The target was an anti-sigma factor antagonist from Leptospira, possibly a single domain of the protein. Its binding site was a mostly helical surface with a few loop residues, and the binder was an antibody Fv.

Target sequence: MLIQSHRQENHLLLSIQRDVLMENSREFYQEFEKAIESSNFGKLTMDFHSVKFLDSSGIGAVIKASSALHNRGVEIFVTNLNKNLNSVFRLSGLNHILSILTLDEYLSKFPEFQNTLEA

Starting binder: VH: QVQLVQSGAEVKKPGSSVKVSCKASGGNFSDQAAHWVRQAPGQGLEYLGYIFPIFGVTNYNEKFKGRVTITADKSTSTAYMELSSLRSEDTAVYYCARRGESVYEGPLQYWGQGTMVTVSS VL: DVVMTQSPLSLPVTLGQPASISCRSSQSLEYSDGNAFLYWFQQRPGQSPRRLIYKGSNRDSGVPDRFSGSGSGTDFTLKISRVEAEDVGVYYCMQGLQDPLTFGQGTKLEIK

Here is the predicted structure of the unmutated complex.
Amino acid sequence: MLIQSHRQENHLLLSIQRDVLMENSREFYQEFEKAIESSNFGKLTMDFHSVKFLDSSGIGAVIKASSALHNRGVEIFVTNLNKNLNSVFRLSGLNHILSILTLDEYLSKFPEFQNTLEA
Amino acid sequence: QVQLVQSGAEVKKPGSSVKVSCKASGGNFSDQAAHWVRQAPGQGLEYLGYIFPIFGVTNYNEKFKGRVTITADKSTSTAYMELSSLRSEDTAVYYCARRGESVYEGPLQYWGQGTMVTVSS
Amino acid sequence: DVVMTQSPLSLPVTLGQPASISCRSSQSLEYSDGNAFLYWFQQRPGQSPRRLIYKGSNRDSGVPDRFSGSGSGTDFTLKISRVEAEDVGVYYCMQGLQDPLTFGQGTKLEIK
């Protein structure tokens, strides 16, 4: 499984379990679609703790996922990006769409996910 | 691989508007920002703004806020830049530009051929 | 806005000699990944701009190895080791870290 889901009330957290690459970007998007089938959340976080690298297909899949959430009016947060991925998100322009937070910033804003993200 | 083809030269009167098109072929149009840059005769490059087509999000250089509108038509892979309330100072070549194949390399790798807009009475 | 300042603005060079163009930004262009978001463009007479260097020092594909970029923080340099006739044109630095993207004033390279 590429995505593990955790829910706290109106906030869905998707923990991405490995790199998203050309080989698995279709499977990533299919799991993403399944995870968001419910229309009962207003906030979504993508946790990149286990992701070291995204190739062009992986970045494309994240953009497509972000577009689907944006179209639903969902507030999108991202945390646990490594230094290279943080740069990639800004170069792609996703920083204008997503709220990119360090883990400390994120847990200050959403302490309800502390056990999930620090386990 | 990515080619950007712009609409032809235009001559406009002060106070009117101009809309320049930029059609992309190759690459993925909707998931990349389309940027607009201009150059007055004998002058340097000046950034106008961008559109991120898949999101419909725009960002404009504050210098042009209120006069510039950037749009995209995903079905034709075409970006548009409209500049209103034209002045003689707006006489310039207008370029569209996009990033290359790798996001890691950053913006403005591919450039259109430019569109000359002349504003004169 | 980030202000980009180039020097010199006019650069006459003898064929086969080196050329050096300086670019200074009003704030650091270093990003947390260790890269500088500084870009160099060449514009030959009558042509669209062409990107030569991305992220401070990386040559784009098809750019001759006589072009090199260096620098960090706020101070950057484009060097041409041996100027050729085809290098005539205007060179621009650009910062890509902050919106709006901003360019230097340009350096016109001419053959003496």

All structures and binding outcomes here were computed by a predictive model, not measured. Residues are numbered sequentially along each chain, without an antibody numbering scheme.

At the start, heavy-chain CDR-H2 lay against target Ile63, Ile97 and their neighbours, while CDR-H3 reached target Phe53, Val88 and Leu91. Light-chain CDR-L1 met the target helix carrying Lys83, Ser87 and Arg90. Each step made one change to the parent sequence, meaning the best design up to that point.

Once heavy-chain p.Phe55Ser was made, the predicted interaction with the target was severely undermined. In CDR-H2, Phe55 had nestled among target Ile63, Ser66, Ser67, His70, Leu94 and Ile97. With serine, the binder could not be placed reliably, probably because a small polar group cannot cover so broad a patch.

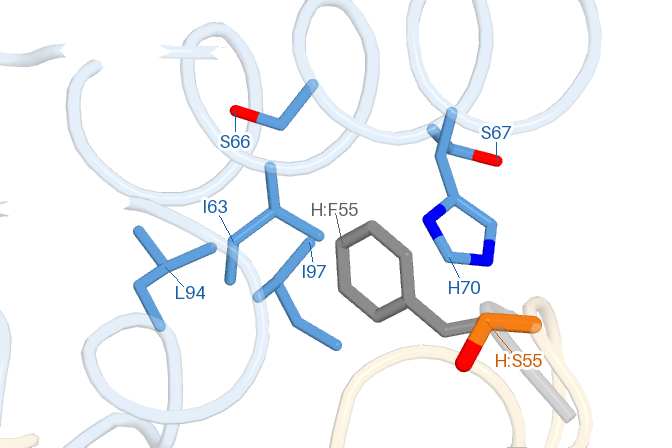
Heavy-chain p.Phe55Ser is laid onto the parent pose, with the old side chain gray, the new one orange, and target Ile63, Ser66, Ser67, His70, Leu94 and Ile97 blue. In every panel, a dashed line is a polar contact in that particular model; a bond that most other predictions lack is treated as absent in the text.

The heavy-chain p.Phe55Trp variant was predicted to be a far weaker binder than the parent sequence. Tryptophan kept the aromatic character, yet no convincing complex emerged. This suggested that the patch around target Ile63 and Leu94 was sensitive to shape as well as hydrophobicity.

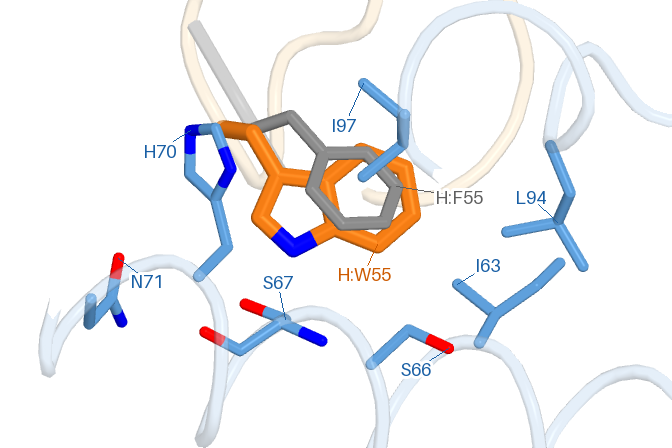
Heavy-chain p.Phe55Trp is laid onto the parent pose near target Ile63, His70, Asn71, Leu94 and Ile97.

Introduced into CDR-H1, heavy-chain p.Ala33Leu gave a greatly improved predicted affinity. Alanine had made no consistent contact, whereas leucine rested on target Gly93. Glycine has no side chain, so a longer nonpolar partner can settle close to its backbone. Heavy-chain Phe52 also gained contacts with target Ile63 and Ile97, suggesting a snugger fit nearby, although light-chain Asp33 lost touch with target Lys83. The change was carried forward into the parent sequence.

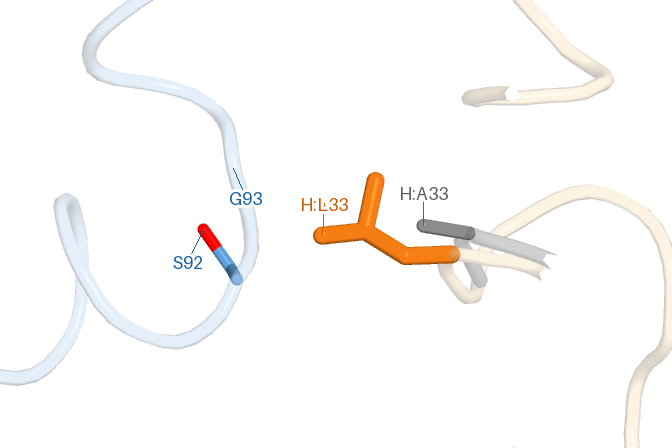
Heavy-chain p.Ala33Leu is shown with target Ser92 and Gly93.

Computed affinity following heavy-chain p.Val103Tyr turned out much lower. This CDR-H3 valine had sat against target Leu91 and Ser92, but tyrosine found no lasting contact. Its long ring may have been too bulky for a space that suited a compact, branched side chain.

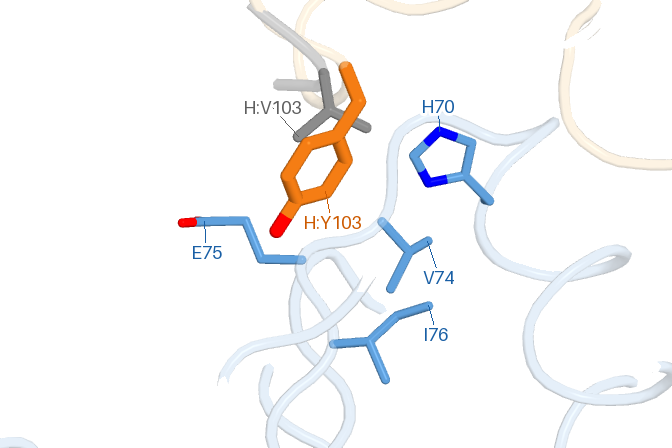
Heavy-chain p.Val103Tyr is shown with target His70, Val74, Glu75 and Ile76, with the parent binder laid onto the new pose.

In the next step, heavy-chain p.Phe52Met made the modelled binding worse. The CDR-H2 ring had spanned target Ile63, Ser92, Gly93, Leu94 and Ile97, of which methionine retained only Ile63 and Gly93. Heavy-chain Leu33 picked up target Ser92 and light-chain Asp33 regained target Lys83, but these apparently did not make up for the ring's broad face.

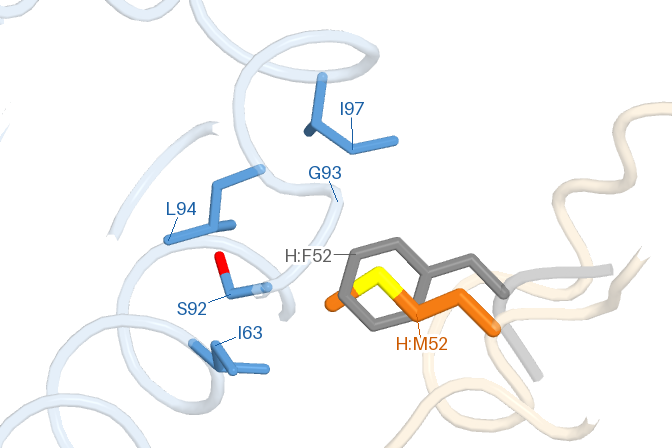
Heavy-chain p.Phe52Met is shown with target Ile63, Ser92, Gly93, Leu94 and Ile97.

Light-chain p.Ser32Arg rendered the binder less sticky toward the target in the prediction. This CDR-L1 serine had only grazed target Lys83. The variant adopted another pose, with arginine against target Asn10. A long cationic side chain may have been awkward beside lysine, though the contacts did not establish a cause.

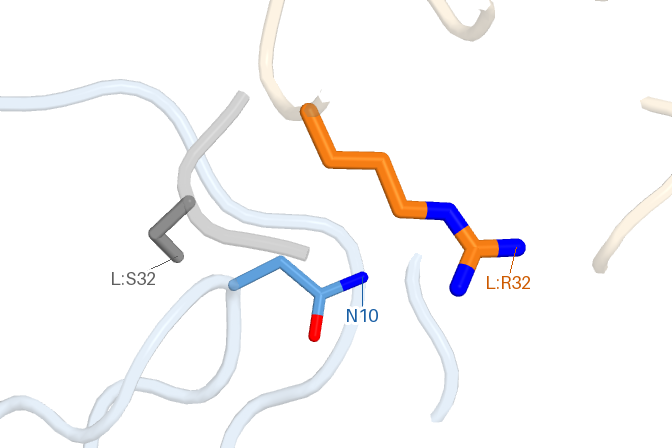
Light-chain p.Ser32Arg is shown with target Asn10, with the parent binder laid onto the new pose.

Once light-chain p.Leu97Glu was made, the predicted interaction was preserved at about the level of the parent sequence. This CDR-L3 position kept its backbone hydrogen bond to target Arg90 and added a salt bridge to the same residue. Meanwhile, light-chain Asp33 lost its hydrogen bond and packing with target Ser87, so gain and loss may have cancelled. The change was not kept.

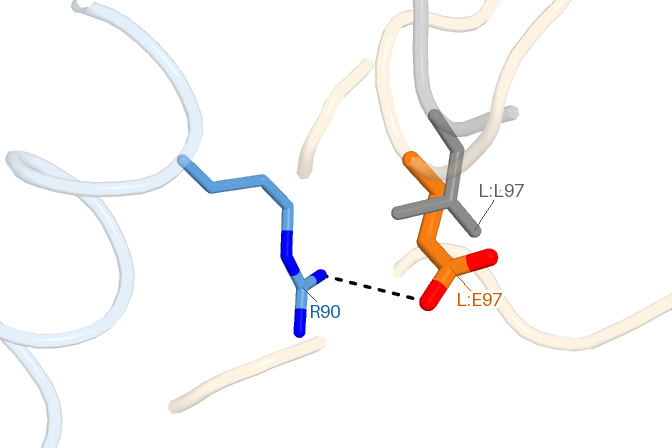
Light-chain p.Leu97Glu is shown with target Arg90.

The heavy-chain p.Phe55Met variant was computed to be a much weaker binder than the parent sequence. Phenylalanine had touched target residues including Ile63, His70 and Ile97, whereas methionine yielded no dependable binding arrangement. Taken with serine and tryptophan, this flexible nonpolar replacement pointed to a need for the phenyl ring's particular size and shape.

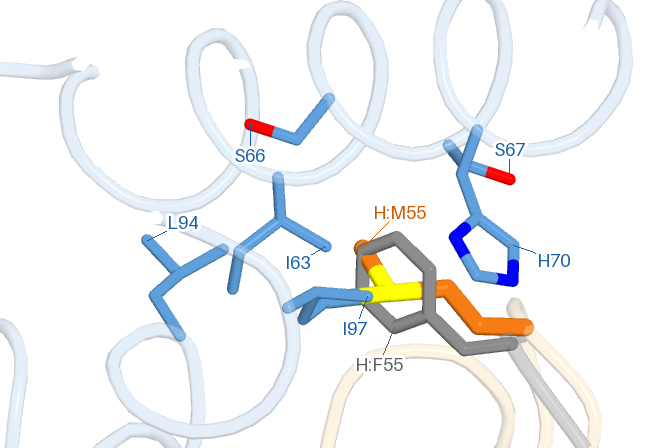
Heavy-chain p.Phe55Met is shown with target Ile63, Ser66, Ser67, His70, Leu94 and Ile97.

Introduced into the binder, heavy-chain p.Phe52Leu compromised the expected affinity. Leucine merely brushed target Ser92 and Gly93, giving up the ring's contacts with Ile63, Leu94 and Ile97. Heavy-chain Phe55 also lost target Ile63, and contacts gained elsewhere with target Ser92, His96 and Lys83 did not compensate. As with methionine, hydrophobicity without a flat ring seemed insufficient.

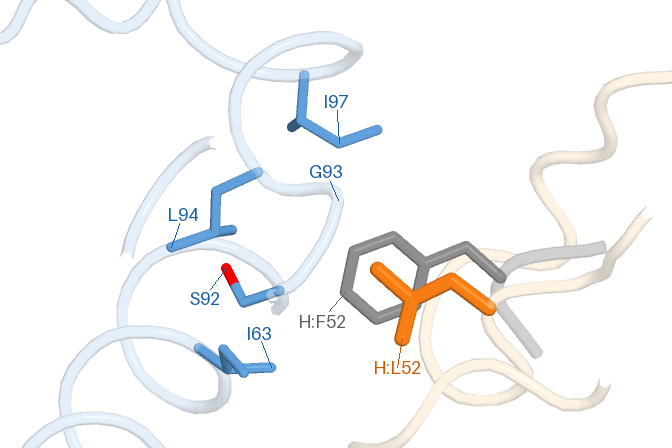
Heavy-chain p.Phe52Leu is shown with target Ile63, Ser92, Gly93, Leu94 and Ile97.

Predicted affinity following light-chain p.Ser32Met turned out far lower. Serine had lightly touched target Lys83, and with methionine the binder's placement became uncertain. So faint a contact did not explain so large a drop. Since methionine is neutral, size was a more plausible link to the arginine result than charge.

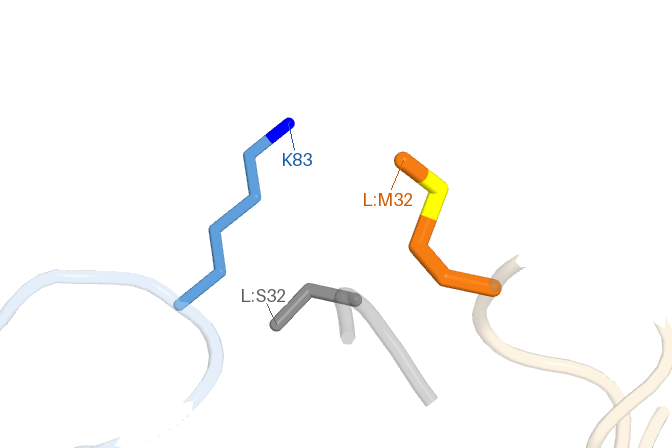
Light-chain p.Ser32Met is laid onto the parent pose beside target Lys83.

Heavy-chain p.Leu33Thr was predicted to make the antibody bind the target worse. Leucine's contact with target Gly93 disappeared, and in an altered pose threonine just skimmed target Asn71. Like the original alanine, threonine probably lacked the nonpolar reach that this position favored.

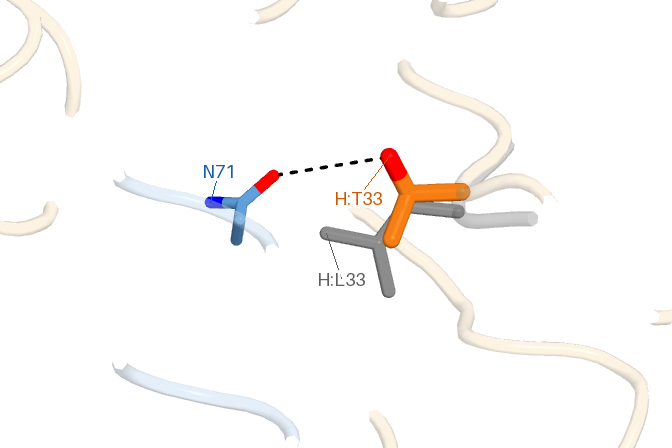
Heavy-chain p.Leu33Thr is shown with target Asn71, with the parent binder laid onto the new pose.

Light-chain p.Leu97Val rendered the modelled binder far less sticky. The antibody docked differently, and this residue's backbone hydrogen bond went to target Arg72 instead of Arg90. Unlike leucine and glutamate, valine branches right beside the backbone, which may have disturbed the loop's shape.

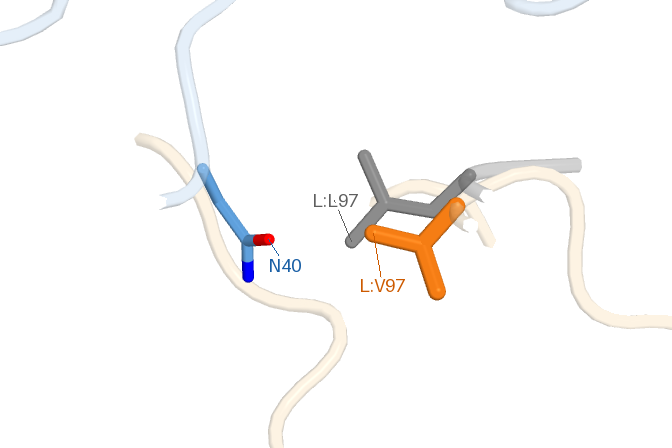
Light-chain p.Leu97Val is shown with target Asn40, with the parent binder laid onto the new pose.

Once light-chain p.Asp33His was made, the computed interaction was undermined. The CDR-L1 aspartate had lain against target Ser87 and hydrogen-bonded to it. Histidine held no stable contact, and the binder shifted. A compact carboxylate was presumably a better partner for the serine than a larger, mostly neutral ring.

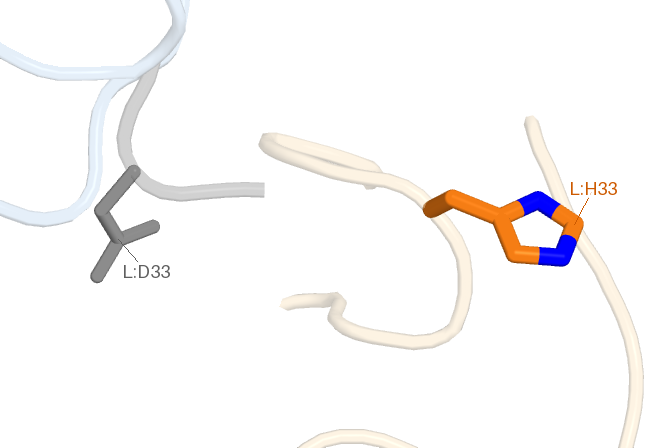
Light-chain p.Asp33His is shown with the parent binder laid onto the new pose and no target residue near enough to draw.

The heavy-chain p.Val57Tyr variant was predicted to be a stronger binder than the parent sequence. This CDR-H2 valine had touched only target Ile97. Tyrosine kept that contact and also lay against target His96 and hydrogen-bonded to it. A ring bearing a hydroxyl plausibly suited these adjacent nonpolar and polar residues. The change was carried forward.

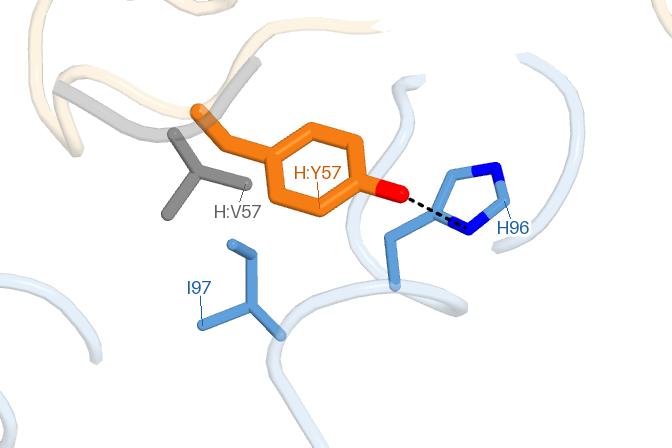
Heavy-chain p.Val57Tyr is shown with target His96 and Ile97.

The best design overall combined heavy-chain p.Ala33Leu and p.Val57Tyr. It had a confidently modelled interface and was predicted to bind far better than the starting antibody.

Final binder: VH: QVQLVQSGAEVKKPGSSVKVSCKASGGNFSDQLAHWVRQAPGQGLEYLGYIFPIFGYTNYNEKFKGRVTITADKSTSTAYMELSSLRSEDTAVYYCARRGESVYEGPLQYWGQGTMVTVSS VL: DVVMTQSPLSLPVTLGQPASISCRSSQSLEYSDGNAFLYWFQQRPGQSPRRLIYKGSNRDSGVPDRFSGSGSGTDFTLKISRVEAEDVGVYYCMQGLQDPLTFGQGTKLEIK

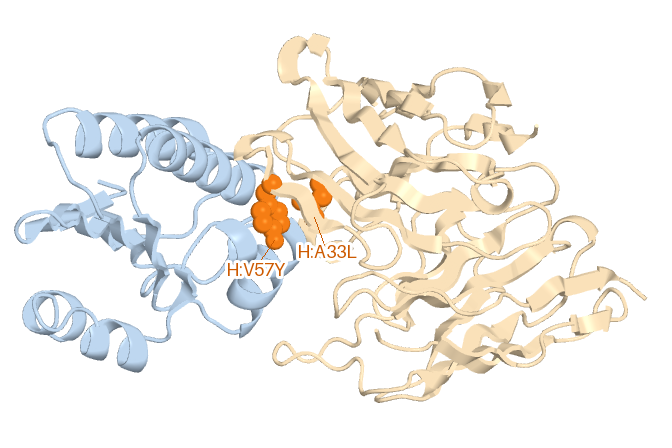
The whole final complex is shown with the target pale blue, the binder pale orange, and the side chains from heavy-chain p.Ala33Leu and p.Val57Tyr as orange spheres.

Against this target, the predictions favored close nonpolar packing over Ile63 and the stretch from Ser92 to Ile97. On the heavy chain, that meant phenylalanine at 52 and especially 55, leucine at 33 to reach target Gly93, and tyrosine at 57 to engage target His96. Compact heavy-chain Val103 suited target Leu91 and Ser92, while heavy-chain Tyr104 contacted target Phe53, Leu54 and Val88 but was never varied.

On the light chain, the predictions favored a small serine at 32, aspartate at 33 facing target Ser87, and leucine or glutamate at 97 to maintain the backbone hydrogen bond to target Arg90. They argued against replacing either CDR-H2 phenylalanine, shortening heavy-chain Leu33, enlarging heavy-chain Val103 or light-chain Ser32, and putting histidine at light-chain 33 or valine at light-chain 97.